Designing a minibinder against a RusA family endodeoxyribonuclease

The starting design is a 71-residue minibinder whose two helices lie against the target, a RusA family crossover junction endodeoxyribonuclease from Erysipelotrichaceae. All structures and outcomes here come from modelling, with no experiment to confirm them.

Target sequence: MITHHLKFTVKGEPVGKGRPRFVRATGRTYTPEKTVSYENLIAVTFEQNFPDFVPWDCPVEVYMTAYFSIPKSFSKKKHQMAVDELICPTKKPDTDNLAKCKDALNGIAWRDDALVVSEHVRKLYSETPRLEIEIYKWEAGE

Starting binder sequence: GEEESESERLDRRLREQIELLRQKMEQMREEYEDGEDGDDDDEDDAEDDVEILNQYVEPLEDILEQRRQRQ

Modelled complex:
């Protein structure tokens, strides 16, 4: 059986790649732990869904949909609009920072990140925060 | 070969990562109580970060449980 695409879901609140934070009291910087932990969760979720997967060595397209928790401050009407995907998150993380989370799959889903020739990232609300990832082999003729 | 399996090695790594998450959350709560970064955070509240990290514990535990059931 030939596999043309992969689809899996990473549970939990999506986060993007954060920048190092400066701790004024100590004068130190550190990388946000949530970024490191989230990338690890992405990788182990992939490996659980596709055991013994041999990373693809061909061009791929990646689709990522980040579902964020609905703010408790929303009215009932606005909450329902978020559930119905009629409104979308406009706060951080930005889509470019979310897209960088695919780096967790370098050497796991694909041999090298240069193989990702197309990517699509969107932000939505959901009562079940998660990241849905789809990976397709790029087909000749687009 | 009946020695250590790749599955057992991955399970160990999962348990270690869960423990690391719990330890890191504890450290973050202690730093918040000390007030080392309490005057310059708006979007990156340490309490919010702890709640996000906590959301990753259950998925990792579920993966570990699913792997044990496969054996």
């Amino acid at each position: 059986m030939i596999t043309h695409h992969l689809k899996f879901t990473v549970k939990g609140e999506p986060v993007g790649k954060g920048r190092p934070r400066f701790v004024r009291a100590t004068g130190r910087t550190y990388t946000p732990e949530k970024t490191v932990s989230y990338e690890n969760l992405i990788a182990v979720t992939f490996e659980q869904n596709f055991p013994d997967f041999v990373p693809w060595d061909c061009p791929v397209e990646v689709y990522m949909t980040a579902y964020f928790s609905i703010p408790k401050s929303f009215s009932k009407k606005k909450h329902q609009m978020a559930v119905d995907e009629l409104i979308c998150p406009t706060k951080k993380p930005d889509t470019d920072n979310l897209a960088k989370c695919k780096d967790a799959l370098n050497g796991i889903a694909w041999r090298d990140d240069a193989l990702v020739v197309s990517e699509h990232v969107r932000k939505l609300y959901s009562e079940t925060p998660r990241l849905e990832i789809e990976i397709y082999k790029w087909e000749a003729g687009e | 070969g009946e020695e250590e399996s790749e599955s057992e090695r991955l399970d160990r790594r999962l348990r270690e990562q869960i423990e690391l998450l719990r330890q890191k959350m504890e450290q973050m709560r202690e730093e918040y109580e000390d007030g080392e970064d309490g005057d310059d955070d708006d979007e990156d509240d340490a309490e919010d970060d702890v709640e996000i990290l906590n959301q990753y514990v259950e998925p990792l535990e579920d993966i570990l449980e699913q792997r044990r059931q496969r054996q």

The binder's first helix places Leu14, Gln17 and Lys24 along a target helix, against Val44, Asn40 and Glu33 respectively. On the binder's second helix, Tyr56 sits among target Gly12, Ser37, Tyr38 and Leu41 and hydrogen bonds to the backbone of Glu13. Binder Asp49 and Asp62 form salt bridges with target Lys34 and Lys11. Each step modifies the current lead, initially this design, and is compared with it.

Step 1 combines Leu53Tyr, Tyr56Ile and Ile63Val in the second helix. Leu53 rests on target Lys34, Tyr56 occupies the site just described, and Ile63 meets target Val44, Thr45 and Gln48. What happens?

Prediction: The variant is far less likely to bind, by the model, and is dropped. It cannot be placed reliably. Isoleucine lacks tyrosine's ring and hydroxyl, which may matter, but any of these replacements could contribute.

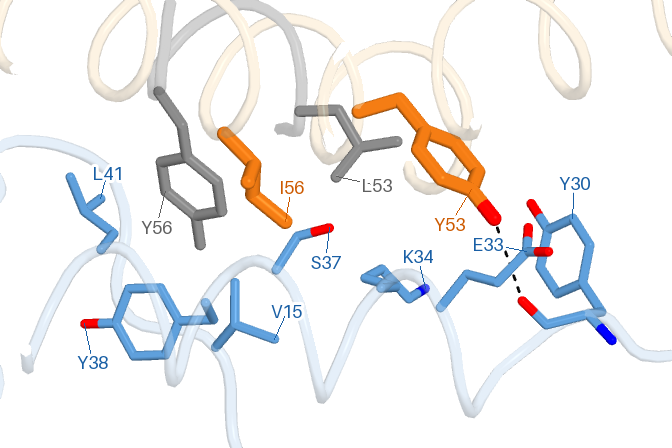
Tyr56Ile and Leu53Tyr near target Lys34, Ser37, Tyr38 and Leu41, with old side chains gray, new ones orange and target residues blue. Each close-up shows one of several predicted models, with close polar atoms joined by dashes; the text counts only contacts that most of the models share.

Step 2 makes Gln17Asp, Lys24Leu and Glu36Trp. Gln17 hydrogen bonds to target Asn40, Lys24 lies against target Glu33, and Glu36, in the binder's loop, grazes target Thr26. How does the design fare?

Prediction: It underperforms badly in silico, leaving the lead unchanged. With no dependable binding geometry, the cause is uncertain, though the shorter aspartate might fail to reach target Asn40.

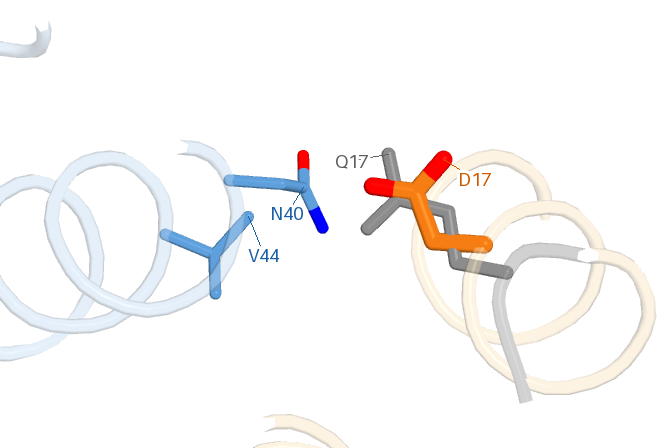
Gln17Asp near target Asn40 and Val44, with the variant overlaid on the earlier pose.

Step 3 tries Leu14Met, Ile63Leu and Arg70Val. Leu14 and Ile63 both contact target Val44, the latter also Thr45 and Gln48, while Arg70 brushes target Gln48 and Pro51. What is the effect?

Prediction: The set is predicted to impair binding and is discarded. The model finds no convincing placement. Positions 14 and 63 stay hydrophobic, so side-chain shape may matter here.

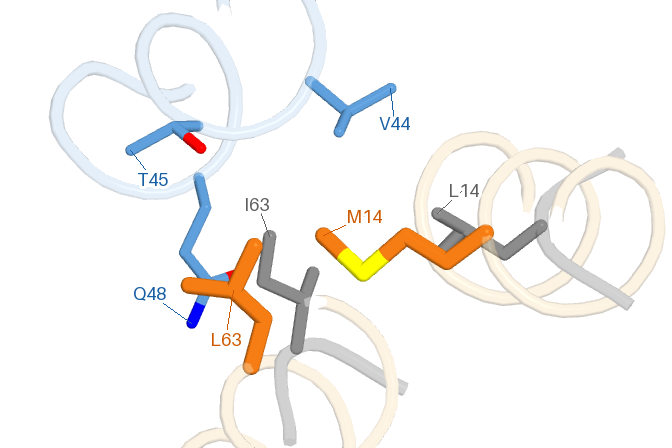
Ile63Leu and Leu14Met beside target Val44, Thr45 and Gln48.

Step 4 brings Leu53Ser, Asp62Glu and Arg70Gln. Leu53 covers target Lys34, Asp62 pairs with target Lys11, and Arg70 skims target Gln48 and Pro51. Which way does this go?

Prediction: It is predicted to be strongly deleterious, and the starting design stays. The pose is too uncertain to interpret, but serine would offer little nonpolar surface to the carbon chain of target Lys34.

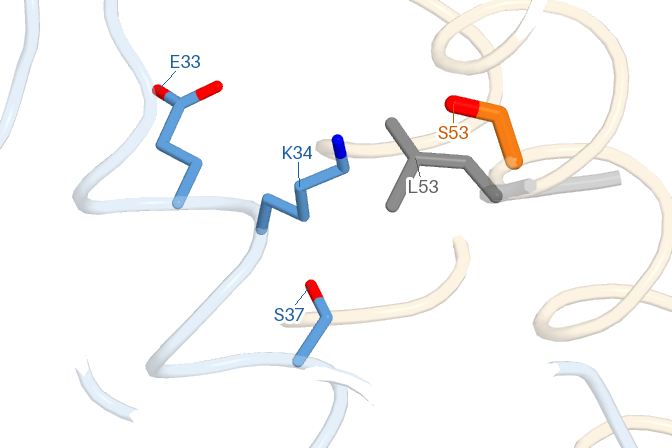
Leu53Ser near target Glu33, Lys34 and Ser37.

Step 5 is Glu47Leu alone, early in the second helix, where the glutamate makes no lasting contact with the target. What follows?

Prediction: The modelled interface improves, and this becomes the current lead. Leu47 rests against target Glu13. The replacement probably helps by adding packing and removing a negative charge near that acidic residue.

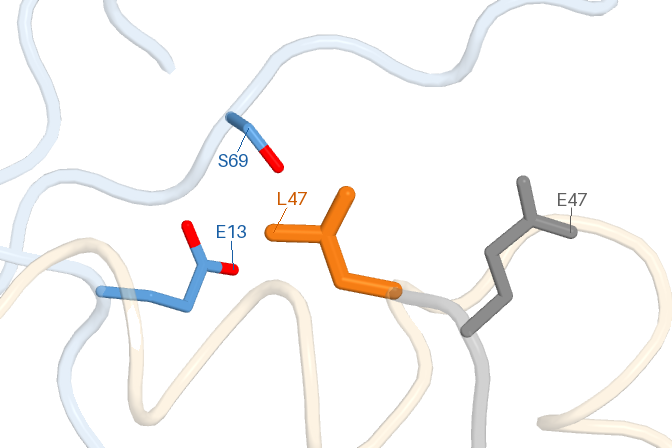
Glu47Leu near target Glu13 and Ser69, with the old binder overlaid on the new pose.

Step 6 joins Met28Leu, Glu36Val and Ile63Val. Neither Met28, in the first helix, nor Glu36 consistently touches the target in this lead, while Ile63 contacts target Val44 and Gln48. How does it compare?

Prediction: Binding is predicted to be severely impaired, so the lead stands. No trustworthy pose emerges. Every set altering Ile63 so far has lost, suggesting that its shape matters, though it has not been changed alone.

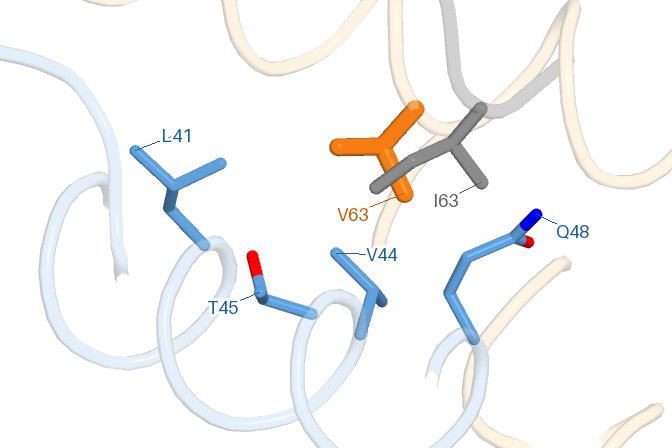
Ile63Val near target Leu41, Val44, Thr45 and Gln48.

Step 7 introduces Gln17Phe, Glu31Arg and Pro59Ala. Gln17 leans on target Asn40, Glu31 forms a salt bridge with target Arg28, and Pro59, within the second helix, touches target Lys11. What results?

Prediction: The variant outperforms the lead in silico and replaces it. Phe17 spreads over target Ser37, Asn40 and Leu41, and Ala59 meets target Lys11 and Leu41. Arg31 loses the salt bridge and Ile63 leaves target Val44, but binder Leu10 and Arg13 now engage target Glu47. The ring's broader surface and alanine's better fit to a helix are both plausible reasons.

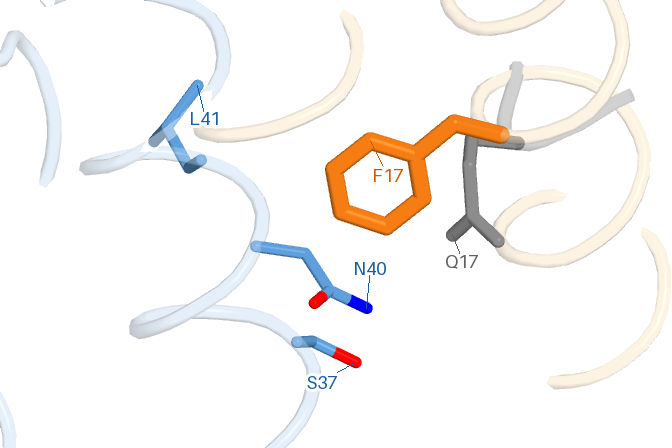
Gln17Phe beside target Ser37, Asn40 and Leu41.

Step 8 pairs Glu6Lys with Leu21Thr, both in the first helix. Glu6 only brushes target Asp52, as Leu21 does target Ser37. What does the model say?

Prediction: The pair is predicted to be beneficial and is carried forward. Both contacts remain marginal. Binder Phe17 trades target Ser37 for Val44, Ile63 gains target Thr45, and Ala59 leaves target Lys11. Lysine may suit the nearby aspartate better than glutamate does, but the contacts offer no clear explanation.

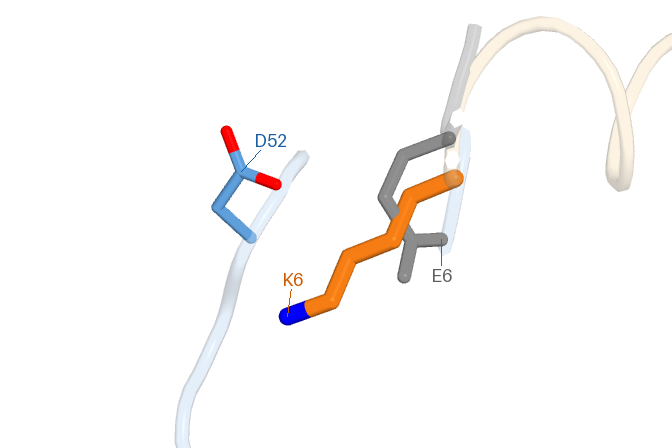
Glu6Lys near target Asp52.

Step 9 makes Glu36Asp and Asp37Gln in the loop and Gln66Leu in the second helix. Glu36 contacts target Val23, Asp37 has no regular partner, and Gln66 grazes target Gln48. What changes?

Prediction: The set is predicted to be neutral and is not kept. None of the new side chains holds on to the target, although binder Leu10 picks up target Gln48. These positions seem peripheral.

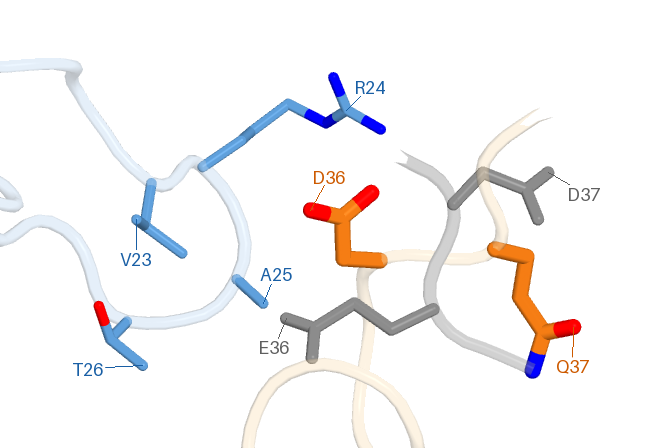
Glu36Asp and Asp37Gln near target Val23, Arg24, Ala25 and Thr26.

Step 10 combines Lys24Phe, Asp45Glu and Arg70Gln. Lys24 lies against target Glu33, loop residue Asp45 has no stable contact, and Arg70 just reaches target Gln48. How does this turn out?

Prediction: The design is more likely to bind, by the model, and becomes the current lead. Phe24 covers target Glu33 and Val36, Gln70 hydrogen bonds to target Gln48, and Glu45 stays free. Binder Thr21 now nestles against target Ser37 with a hydrogen bond. Added packing and polar pairing may share the credit. Arg70Gln also appears in step 4, making it a less likely cause of that loss.

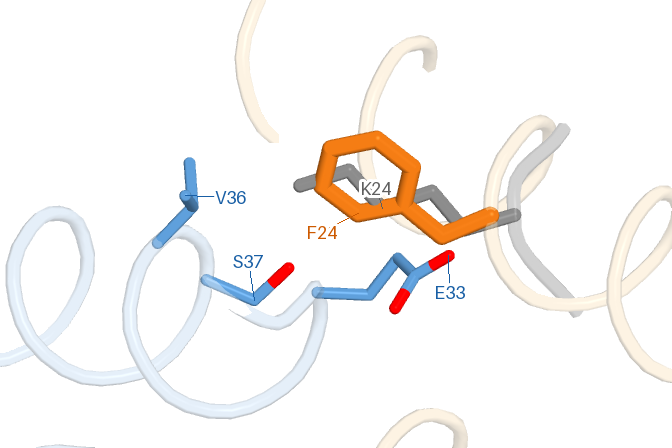
Lys24Phe beside target Glu33, Val36 and Ser37.

Step 11 tries Leu10Gln, Met28Leu and Ile52Leu. On the target, Leu10 contacts Val44 and Glu47, Met28 contacts Glu33, and Ile52 contacts Glu13 and Lys34. What is the outcome?

Prediction: The modelled interface deteriorates, and the set is rejected. Gln10 disengages, Leu28 only skims target Glu33, and binder Arg67 loses target Gln48. Leu52 keeps its partners and adds target Val15, so lost hydrophobic contact at position 10 is the likelier cause.

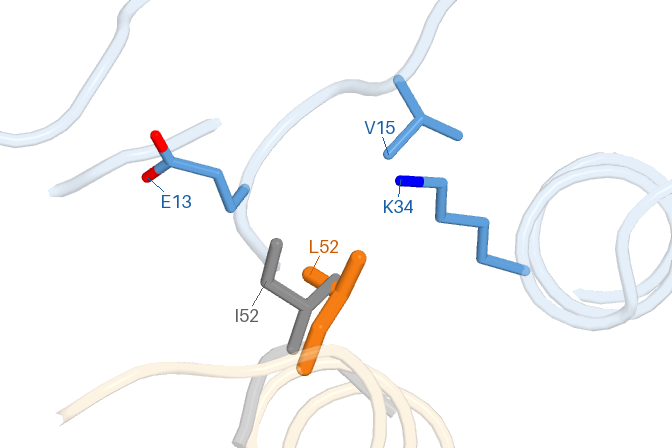
Ile52Leu among target Glu13, Val15 and Lys34.

Step 12 brings Thr21Ser, Phe24Tyr and Tyr56Met. Thr21 hydrogen bonds to target Ser37, Phe24 covers target Glu33 and Val36, and Tyr56 retains its starting contacts. How does the variant do?

Prediction: It underperforms by a wide margin in silico and is dropped. The binder shifts, Ser21 hardly reaches target Ser37, and Tyr24 loses its partners. Met56 still contacts target Ser37, Tyr38 and Leu41 but makes no backbone hydrogen bond. Binder Leu10 and Arg13 also release target Glu47, so the damage appears widespread.

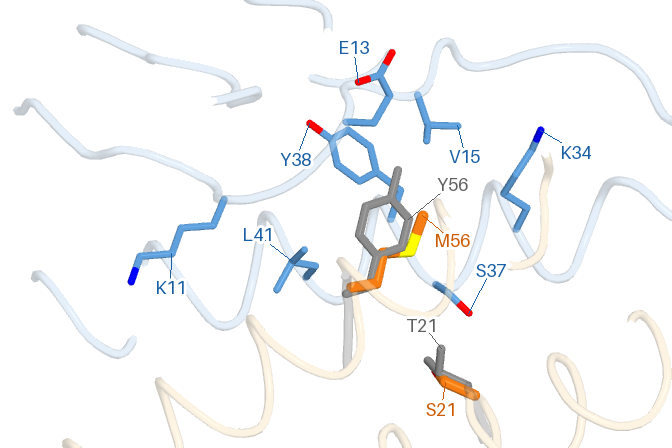
Tyr56Met and Thr21Ser near target Glu13, Ser37, Tyr38 and Leu41.

Step 13 makes Phe24Glu, Leu53Glu and Tyr56Phe. Phe24 rests on target Glu33 and Val36, Leu53 on target Lys34, and Tyr56 bonds to the target's Glu13 backbone. What is expected?

Prediction: These replacements are predicted to impair binding and are not adopted. Glu53 gains hydrogen bonds to target Ser37 and the Lys34 backbone. However, Glu24 puts negative charge beside target Glu33, Phe56 keeps its packing without the hydrogen bond, and binder Thr21 loses target Ser37. Repulsion and the missing hydroxyl could each contribute.

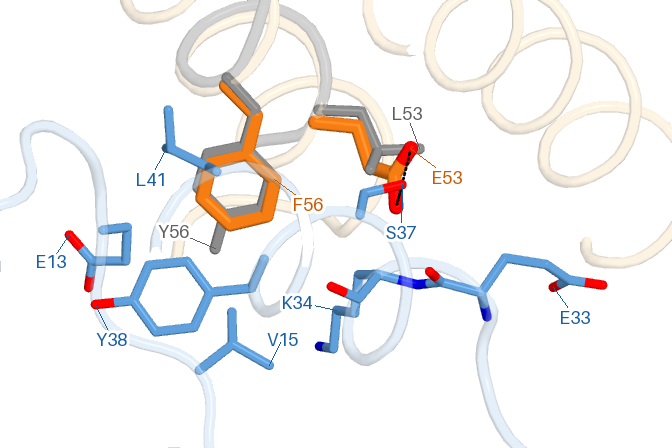
Tyr56Phe and Leu53Glu near target Glu13, Lys34, Ser37, Tyr38 and Leu41.

Step 14 applies Phe17His, Phe24Arg and Gln27Gly to the first helix. On the target, Phe17 contacts Asn40 and Val44, Phe24 contacts Glu33 and Val36, and Gln27 grazes Glu33. What happens here?

Prediction: The variant is less likely to bind, by the model, and the lead holds. His17 loses target Val44, and Gly27 touches nothing consistently. Arg24 keeps the packing and hydrogen bonds to target Ser37, which binder Thr21 gives up. Reduced hydrophobic cover and glycine's tendency to loosen helices may be responsible.

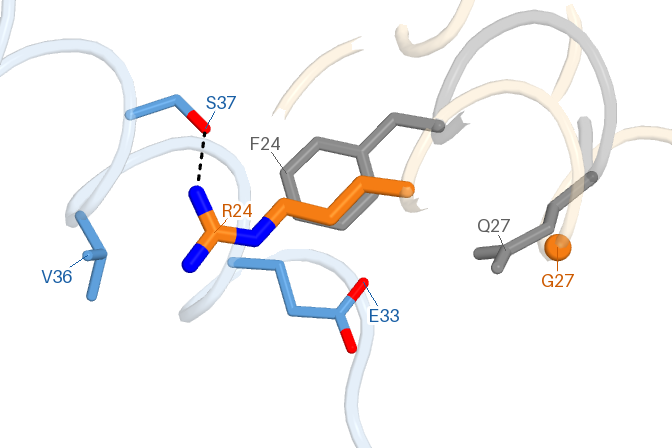
Phe24Arg and Gln27Gly near target Glu33, Val36 and Ser37.

Step 15 combines Leu10Met, Arg13Tyr and Leu60Val. Leu10 meets target Val44 and Glu47, Arg13 forms a salt bridge with that glutamate, and Leu60 rests on target Leu41. How does it rank?

Prediction: The combination is predicted to be deleterious and is set aside. Met10 retains only target Val44, Tyr13 has no steady partner, and Val60 scarcely reaches target Leu41. Losing the charge pair and shortening a hydrophobic side chain probably both cost something.

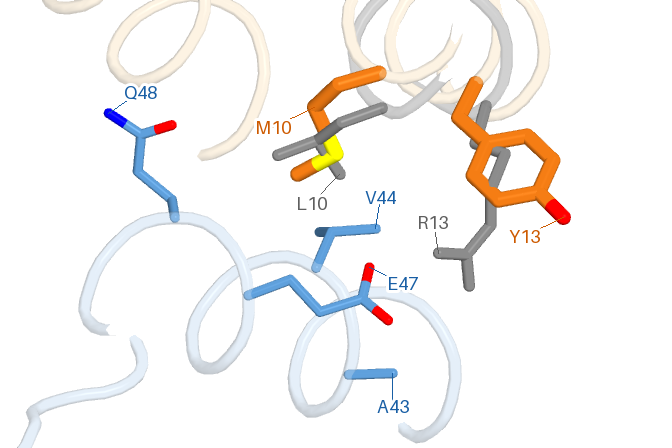
Leu10Met and Arg13Tyr near target Val44, Glu47 and Gln48.

Step 16 tries Phe24His, Asp41Glu and Tyr56Leu. Phe24 covers target Glu33 and Val36, loop residue Asp41 has no lasting contact, and Tyr56 spans target Gly12, Glu13, Ser37, Tyr38 and Leu41. What follows from this set?

Prediction: The modelled interface deteriorates, so the lead remains. His24 keeps its packing and adds hydrogen bonds to target Ser37 and the Glu33 backbone, while Glu41 stays free. Leu56 reaches only target Ser37 and Tyr38, making the loss of tyrosine the likeliest explanation.

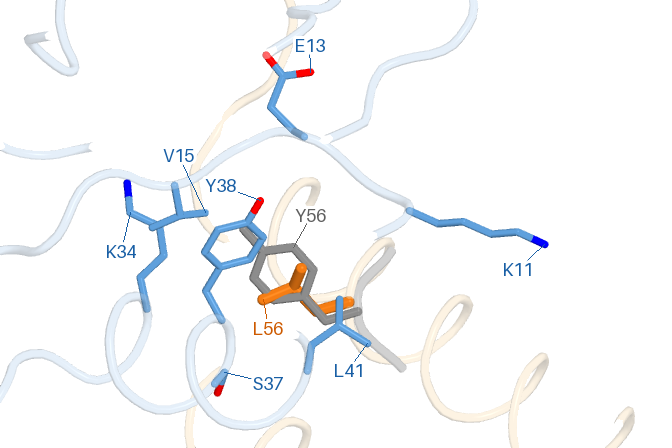
Tyr56Leu near target Glu13, Ser37, Tyr38 and Leu41.

Step 17 pairs Met28Leu with Ala46Ile. Met28 lies against target Glu33, and Ala46, at the start of the second helix, makes no regular contact. What is the result?

Prediction: The variant performs on a par with the lead in silico and is not kept. Leu28 preserves the contact and Ile46 finds none, which may explain the tie.

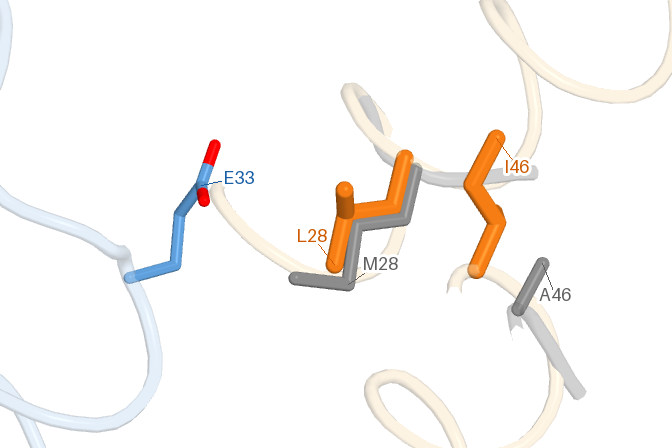
Met28Leu and Ala46Ile, with target Glu33.

Step 18 is Ser5Thr, near the binder's amino terminus, where the serine has no steady target partner. What does it do?

Prediction: It is predicted to be neutral, and serine stays. Thr5 likewise remains clear of the target, so its extra methyl group presumably goes unused.

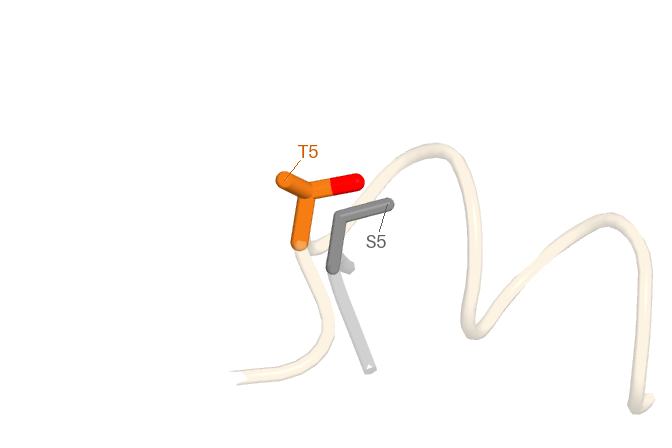
Ser5Thr, with no target residue close enough to be drawn.

Step 19 makes Met28Leu by itself, at the position resting on target Glu33. How does it compare?

Prediction: The modelled interface is about as good as before, and methionine is retained. Leu28 only brushes target Glu33. This tolerance suggests that the other replacements drive the losses in steps 6 and 11.

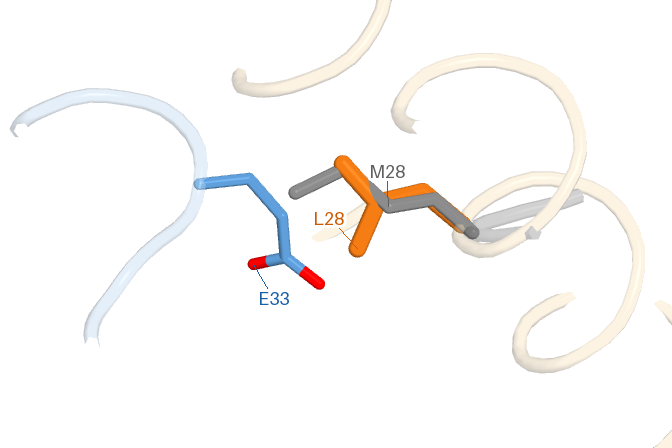
Met28Leu near target Glu33.

The best design overall comes from step 10 and far outperforms the start in silico, with a confidently predicted interface. It carries Glu6Lys, Gln17Phe, Leu21Thr, Lys24Phe, Glu31Arg, Asp45Glu, Glu47Leu, Pro59Ala and Arg70Gln.

Final binder sequence: GEEESKSERLDRRLREFIELTRQFMEQMRERYEDGEDGDDDDEDEALDDVEILNQYVEALEDILEQRRQQQ

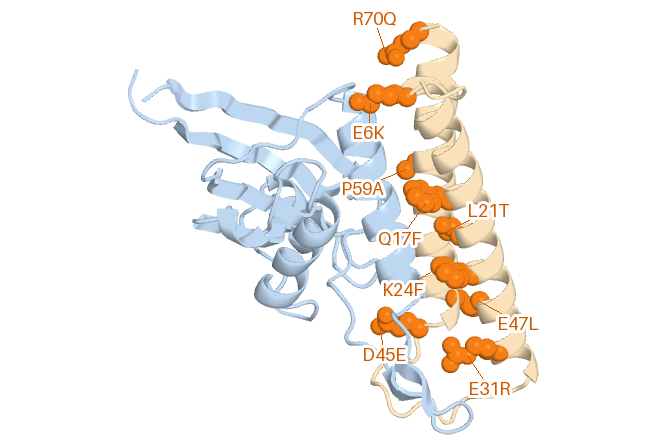
The final complex, with the target pale blue, the binder pale orange and side chains that differ from the start as orange spheres.

The predictions favor hydrophobic cover along the target's helix: binder Leu10, Leu14 and Phe17 at Val44, Phe24 at Val36, Ala59 and Leu60 at Leu41, and Ile63 at Thr45 and Gln48. Binder Ile52 and Leu53 lie against target Lys34. Position 56 appears to need tyrosine, which both packs and bonds to the target's Glu13 backbone; every variant without it loses, though always with other replacements present. Leucine outperforms glutamate at binder position 47, even though its contact with target Glu13 does not persist in the final model.

Around this core, the favored design pairs binder Arg13, Asp49 and Asp62 with target Glu47, Lys34 and Lys11 respectively. Hydrogen bonds link binder Thr21 to target Ser37, Gln55 to the target's Glu13 backbone, and Arg67 and Gln70 to target Gln48. The predictions argue against negative charge beside target Glu33 and against shrinking the core hydrophobic side chains or making them polar, although these lessons come from combined replacements.